# Mutating a minibinder against a LuxR family regulatory protein

The target was a LuxR family regulatory protein from Streptosporangiales, possibly a single domain of it.

Target sequence: MSEVAAAKTPRPAYGPSPNETAGADPLAGLGAREIEVLERLALGHRNRTIAEELHISESTVKFHVANILSKLSVGSRGEAAAFFHSATAI

Starting binder sequence: SEEEFDEPTFEPLYKLVYKLIRNLMKRNKDKKEEYAEIFRKDKKALDELEKEGDREKLMEKLLDIIDDYMELLEEIEAAEEN

Co-folded model of the target and the binder:
Amino acid sequence: MSEVAAAKTPRPAYGPSPNETAGADPLAGLGAREIEVLERLALGHRNRTIAEELHISESTVKFHVANILSKLSVGSRGEAAAFFHSATAI
Amino acid sequence: SEEEFDEPTFEPLYKLVYKLIRNLMKRNKDKKEEYAEIFRKDKKALDELEKEGDREKLMEKLLDIIDDYMELLEEIEAAEEN
């Protein structure tokens, strides 16, 4: 059983079948609310729309978006969307 | 445990600011000097807020800068669409 749990280099979710049982979740560093925000950000929703859908302020959305980008080490909305799509495509 | 969240909390967001401004300059070289001036003004404002020691204002300013730079990147993407 290869437990390479320390790697923060996620693979596409469909990729390795053995890793499905390892619990290596590329989204593990994100809280539940941050995942909800990332999901909508990946759909192209703007901060105002996200705030309305989640019933939170735009300032709170800005905080989550910044933390998401920082935690994922990405530098654009497009990169964050690609990361989420790859992590959940399967 | 009175100083648990000193620099590490802000450092990742500073790194994000640098990444965003690099992306702006890379993707719209016609405005490279304009982006450099914007960044210098923003960095100066951040430095002033650090001297004041008001971490809440510093966080708010960082988030505003990040949001502004992301909006500028979005404008570039819209222009590339036609």

All structures and binding outcomes here were predicted from computer-generated models, not measured.

## L to Y at position 16

This mutation in the binder's first helix probably impaired binding severely. L16 had rested against the target's A66 and L69, whereas the tyrosine mutant could not be placed reliably. The spot may be too tight for a large ring with a polar tip. The starting design remained the parent.

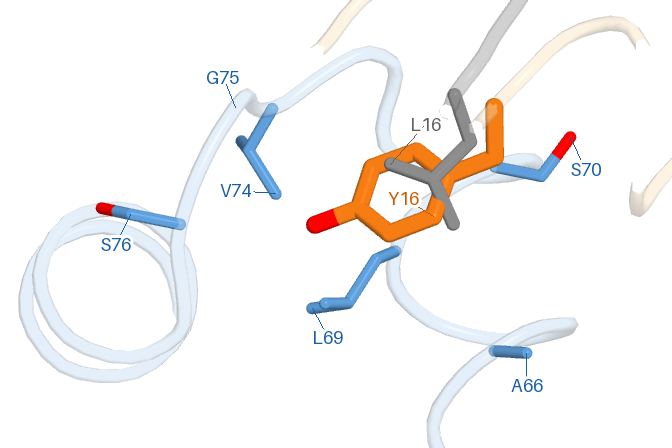
L to Y at position 16 near target A66, L69 and G75, with the old side chain gray, the new one orange and target residues blue. Here and below, any dashes link polar atoms that lie close in one sampled model; the text counts only contacts that most of the models share.

## E to D at position 74

For this third-helix mutant, the predicted strength of binding grew greatly. Aspartate kept glutamate's salt bridges to target R46 and R77 and also packed against R77. Being one carbon shorter, it may have held the same charge more snugly and with less flexibility. This mutant became the parent.

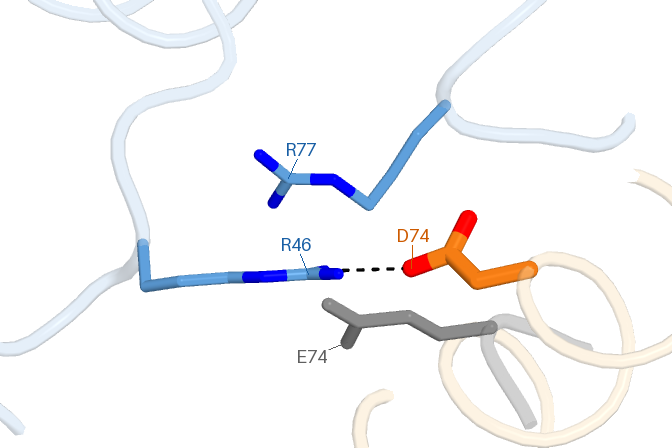
E to D at position 74, with target R46 and R77.

## L to F at position 20

The phenylalanine mutant underperformed the parent in predicted binding. L20 had lain against target G75, and the ring kept that contact while also reaching target L69. The added contact brought no benefit, perhaps because the ring crowded the target's loop. L20 stayed.

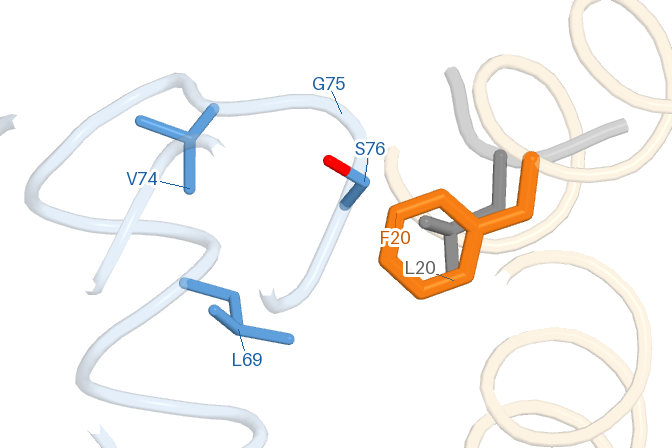
L to F at position 20, with target L69, V74, G75 and S76.

## L to I at position 73 and E to K at position 77

Predicted affinity after these mutations turned out lower. L73 had packed against target S76, but isoleucine only grazed S76 and G75. K77 formed a hydrogen bond to S76, which glutamate had merely brushed. The binder also shifted: its F5 reached target F63, and its K19 traded packing on target G75 for a hydrogen bond to the S73 backbone. Looser packing may have outweighed the gains, and both mutations were dropped.

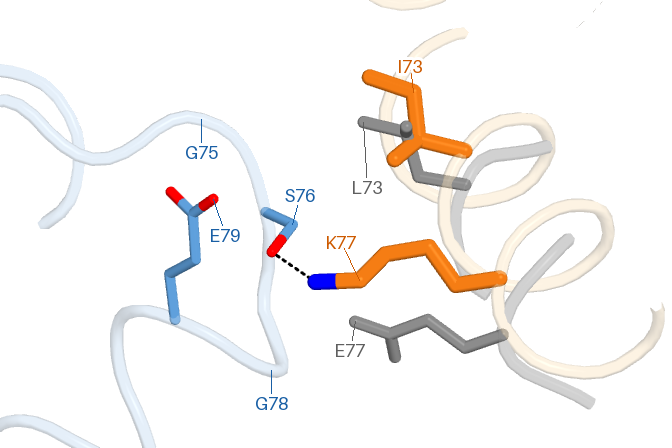
L to I at position 73 and E to K at position 77, with target G75, S76, G78 and E79.

## M to L at position 59 and E to D at position 77

The modelled outcome for target engagement was a loss. Leucine gave up methionine's contact with target F63, and aspartate lost glutamate's faint touch on target S76 and G78. The binder's L13 also came off target A66. Both shorter side chains seemed to lack reach, and the parent was kept.

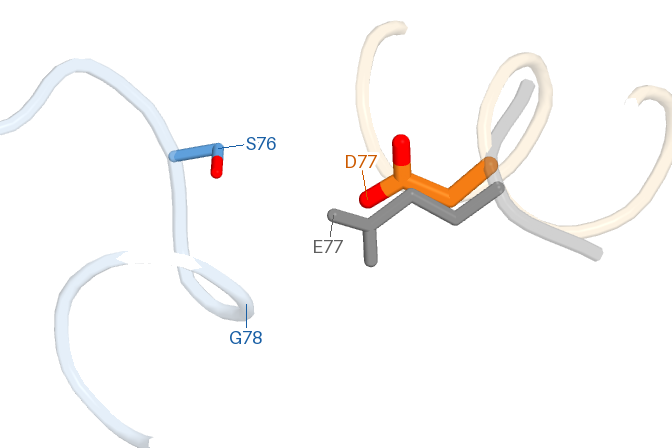
E to D at position 77, with target S76 and G78.

## M to A at position 59, L to Y at 63, D to N at 64 and D to N at 74

These mutations probably weakened binding greatly. A59 lost target F63, while Y63 added target A66 to leucine's contacts with K62 and F63. N64 made a hydrogen bond to target K62 in place of a salt bridge, and N74 scarcely met target R46 and R77. Removing two negative charges opposite basic residues was a plausible cause, although it was not tested separately. None was retained.

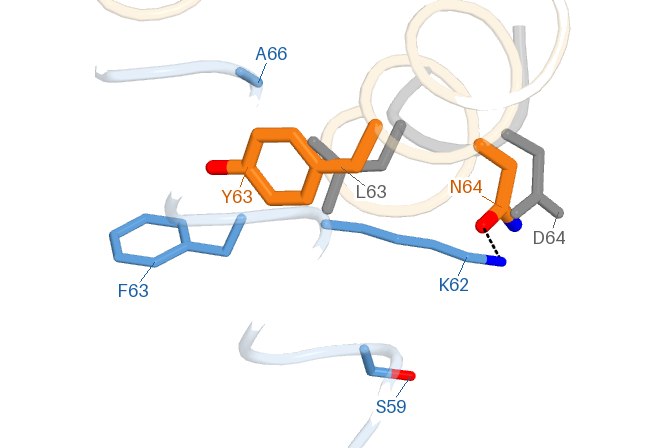
L to Y at position 63 and D to N at position 64, with target S59, K62, F63 and A66.

## L to F at position 13 and L to M at position 24

With this pair, the computed strength of binding rose. L13 had touched only target A66, whereas phenylalanine spread across F63, A66 and N67. Neither residue at position 24 made lasting contact with the target. The ring's broader coverage was therefore the likelier explanation, but the two were carried forward together.

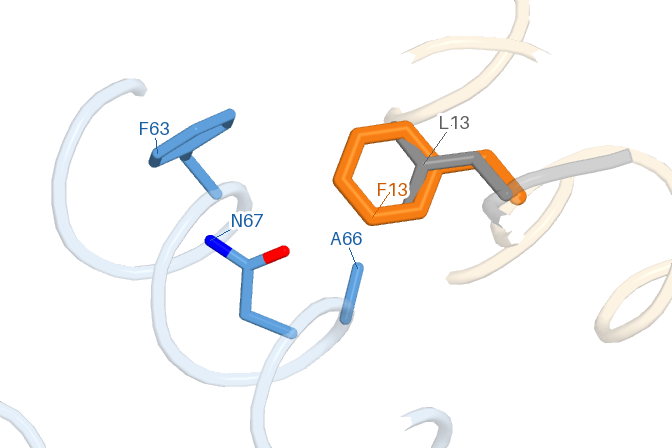
L to F at position 13, with target F63, A66 and N67.

## F to I at position 13 and K to Y at position 19

This mutant fell far short of the parent in predicted binding. I13 retained only target A66, and Y19 kept target G75 but lost lysine's contact with V74. The binder's N23 lost its hydrogen bond to the G75 backbone, and its I66 left target A66. New contacts from binder T9 and M59 to target F63, and a salt bridge from binder D67 to target R77, apparently could not compensate. The parent stood.

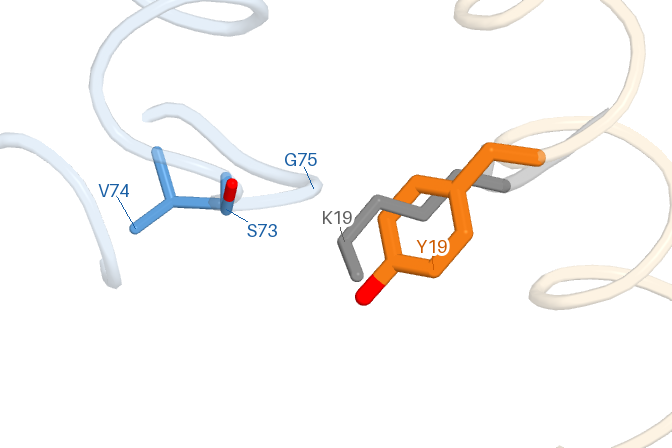
K to Y at position 19, with target S73, V74 and G75.

## M to R at position 59 and M to I at position 70

Computed affinity came out lower. R59 reached target F63, which M59 no longer touched steadily in this parent. I70 kept methionine's contacts with target L69 and R77 but lost V65, and the salt bridge from binder E71 to target R46 disappeared. Isoleucine branches close to the backbone and may have fitted this spot poorly. Neither mutation was kept.

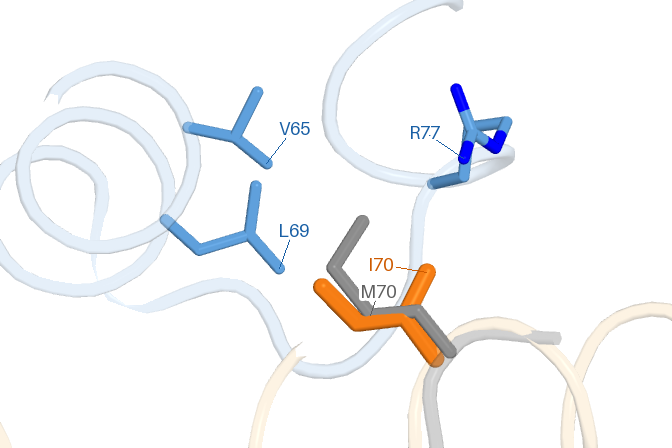
M to I at position 70, with target V65, L69 and R77.

## P to E at position 12, I to L at 66, D to P at 67 and L to A at 73

The predicted result was a large loss, with no dependable binding arrangement. In the parent, P12 had skimmed target S70, I66 had packed against target A66, and L73 against target S76. D67 had hydrogen-bonded to target N47 and leaned on K62. Proline lacks a backbone NH and may have disrupted the third helix, though any of the four could have contributed. All were discarded.

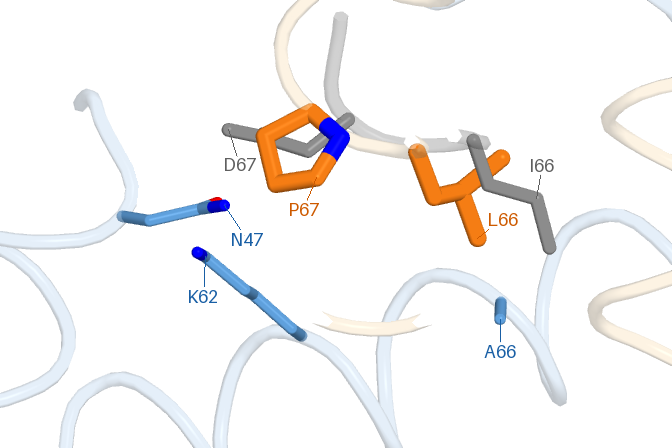
D to P at position 67 and I to L at position 66, with the mutant laid onto the parent's pose beside target N47, K62 and A66.

## F to G at position 13 and D to P at position 67

This pair probably damaged binding badly. Glycine surrendered the ring's hold on target F63, A66 and N67. The binder settled in a different pose, with P67 against target F63 and H64 instead of N47 and K62. Both replacements tend to destabilize helices, which may have compounded the lost contacts. The parent was unchanged.

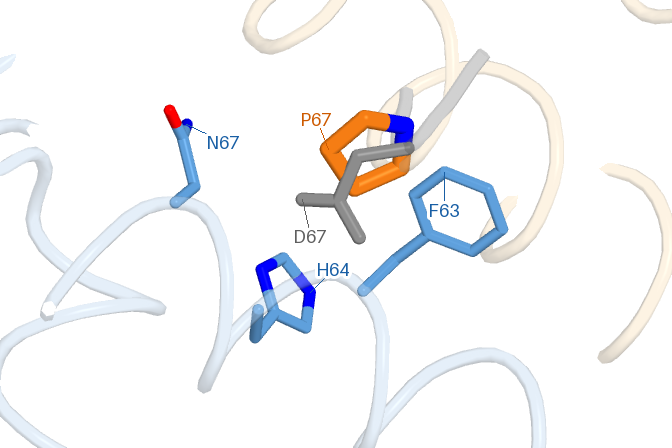
D to P at position 67, with the old binder laid onto the new pose beside target F63, H64 and N67.

## P to K at position 12 and A to E at position 36

For this mutant, predicted binding strengthened. Where proline had only skimmed target S70, lysine packed against it and hydrogen-bonded to N67. The binder's T9 also gained contact with target F63. Position 36, in the second helix, had no stable target contact before or after. Lysine's reach and greater suitability for a helix may explain the gain, and both mutations entered the parent.

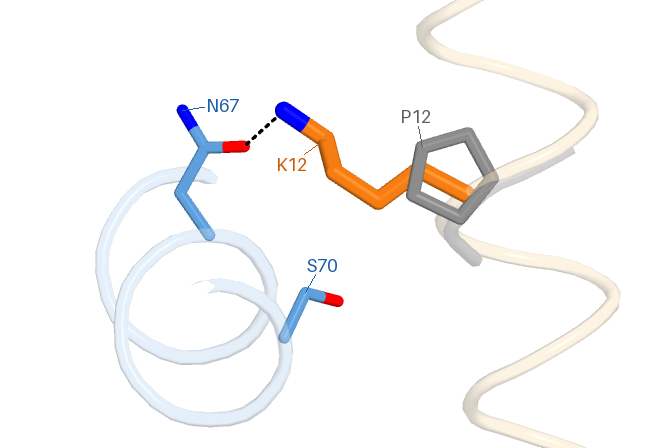
P to K at position 12, with target N67 and S70.

## R to K at position 27, N to D at 28, K to A at 44 and M to L at 70

This mutant outperformed the parent in modelled binding. L70 exchanged methionine's contact with target V65 for S76 while keeping L69 and R77. R27 had brushed target S76 and E79, K27 brushed only E79, and positions 28 and 44 stayed off the interface. Binder D74 lost its packing against target R77, and binder E77 came near the similarly charged target E79. These mixed changes did not clearly explain the gain. All four were carried forward.

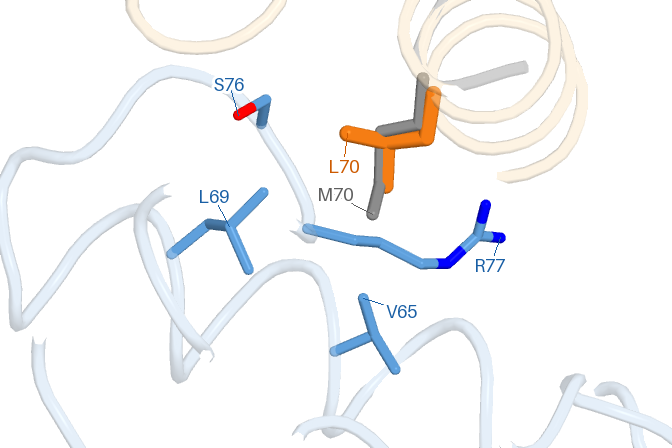
M to L at position 70, with target V65, L69, S76 and R77.

## K to R at position 19 and E to D at position 71

Predicted affinity turned out essentially unchanged. R19 lay against target S73 and G75 instead of V74 and G75, and D71 formed a salt bridge to target R77 instead of R46. Each mutation preserved charge and found a neighboring partner, suggesting some tolerance here. The parent was retained.

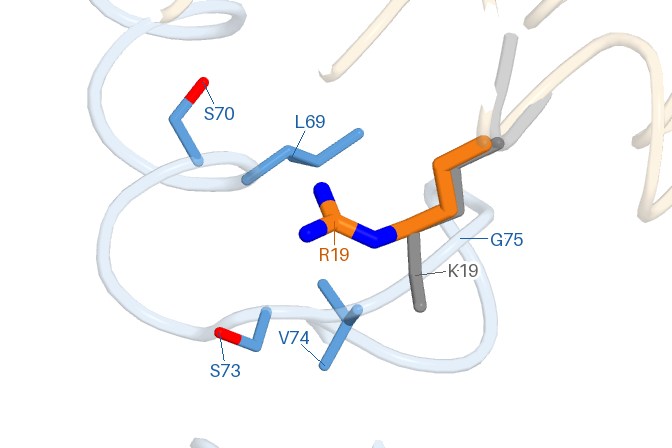
K to R at position 19, with target S73, V74 and G75.

## L to H at position 16 and K to E at position 19

The computed effect on engagement was a heavy loss. H16 touched target L69 and S70 but gave up A66, while E19 lost lysine's contacts with target V74 and G75. As with tyrosine earlier, a ring bearing polar atoms seemed a poor substitute for L16, though the charge reversal may also have mattered. Both were dropped.

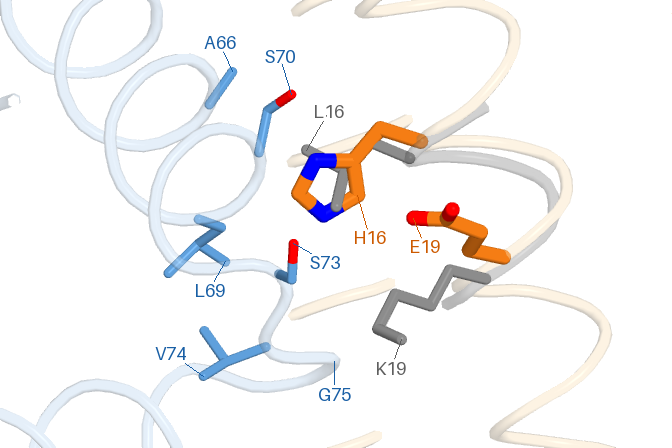
L to H at position 16 and K to E at position 19, with target A66, L69, S70, V74 and G75.

## K to I at position 19 and L to P at position 70

These mutations probably impaired binding drastically, and no reliable complex emerged. K19 had lain along target V74 and G75, and L70 against target L69, S76 and R77. Proline may have distorted the third helix while removing a central hydrophobic contact, but isoleucine's share could not be separated. The parent stayed.

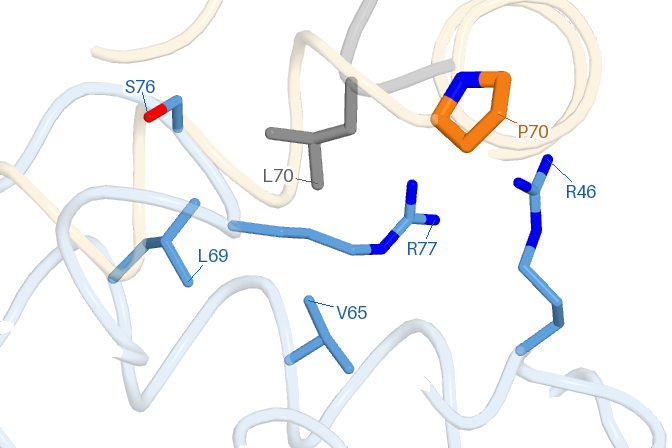
L to P at position 70, with the mutant laid onto the parent's pose beside target L69, S76 and R77.

## F to H at position 13 and L to Q at position 70

Here the predicted strength of binding shrank sharply. H13 still packed against target F63 and A66 and now hydrogen-bonded to N67. Q70 kept target L69 and R77 but lost S76. Binder K19 gained a hydrogen bond to the backbone of target S73, while binder D67 lost a salt bridge to target R77. With so many contacts surviving, the cost may have come from burying polar groups against hydrophobic surfaces. Neither was kept.

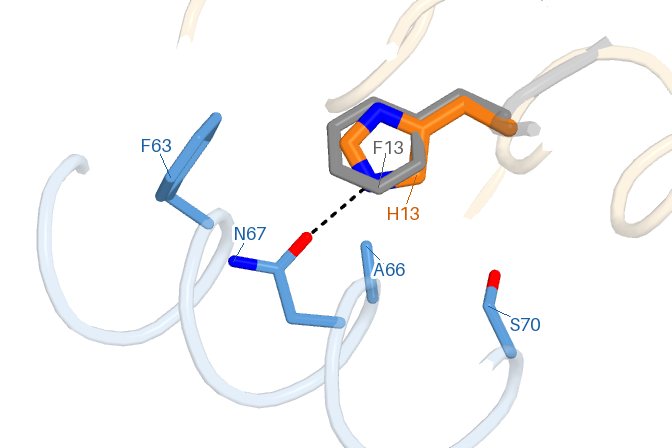
F to H at position 13, with target F63, A66, N67 and S70.

## L to S at position 63 and D to N at position 74

This mutant trailed the parent badly in predicted binding and had no trustworthy placement. L63 had packed against target K62 and F63, and D74 had paired with target R46 and R77. Small, polar serine and uncharged asparagine presumably removed a hydrophobic and an electrostatic anchor at once. Both were rejected.

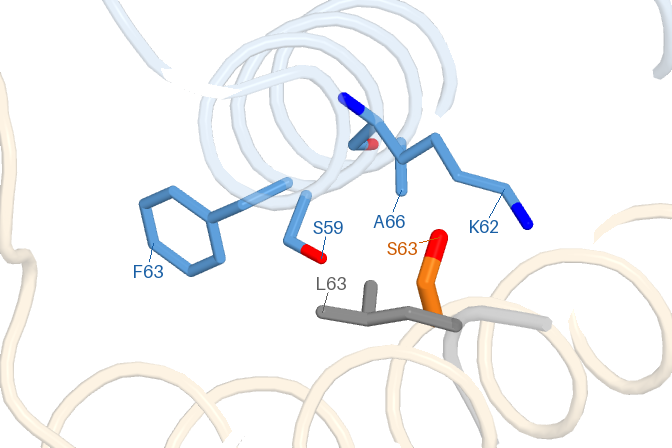
L to S at position 63, with target S59, K62, F63 and A66.

## D to Y at position 64 and D to W at position 74

Modelled affinity ended up lower. Y64 only grazed target K62, and W74 packed against target G44, R46 and R77, so the salt bridges of both aspartates were gone. Binder D67 also lost its bridge to target R77, although binder E77 was no longer close to the negative target E79. Aromatic packing apparently could not replace charge pairing, and the parent was kept.

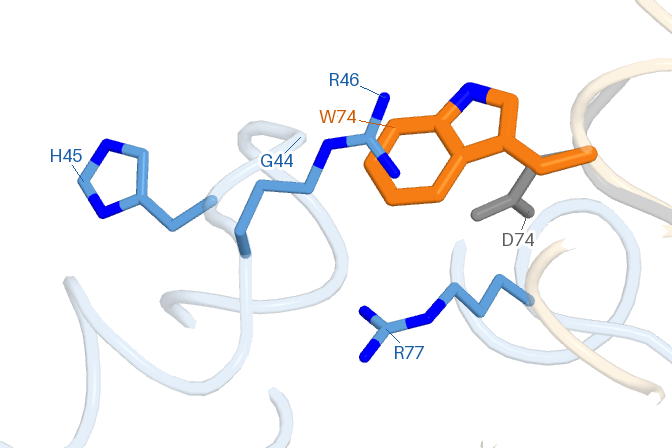
D to W at position 74, with target G44, H45, R46 and R77.

## What this target wants from a binder

The best design was the last parent, which had a confidently modelled interface and was predicted to bind far better than the start. It carried K12, F13, M24, K27, D28, E36, A44, L70 and D74.

Final binder sequence: SEEEFDEPTFEKFYKLVYKLIRNMMKKDKDKKEEYEEIFRKDKAALDELEKEGDREKLMEKLLDIIDDYLELLDEIEAAEEN

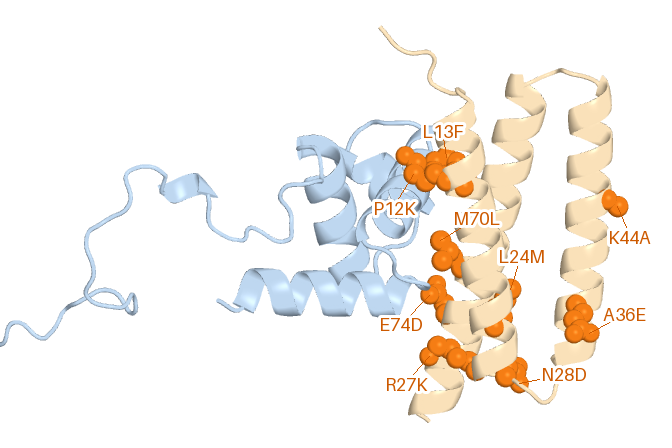
The final complex, with the target pale blue, the binder pale orange and side chains that differ from the start as orange spheres.

The predictions favored hydrophobic side chains from the binder's first and third helices over the target's F63, A66 and L69. These were phenylalanine at 13, isoleucine at 66 and leucine at 16, 63 and 70. Along the target's S73 to S76 loop, they favored leucine at binder positions 20 and 73 and lysine or arginine at 19. Binder N23 hydrogen-bonded to that loop's backbone, and binder K12 to target N67.

Opposite the target's R46, K62 and R77, the predictions favored acidic residues at binder positions 64, 67, 71 and 74. Aspartate at 74 was the only gain traced to a single mutation, so most other preferences were inferred from combinations.

The predictions disfavored neutralizing those acids, putting polar residues at the hydrophobic positions, placing rings at 16 or 20, and introducing proline into the third helix. Extra contacts alone did not ensure better predicted binding: shape and charge seemed to matter more.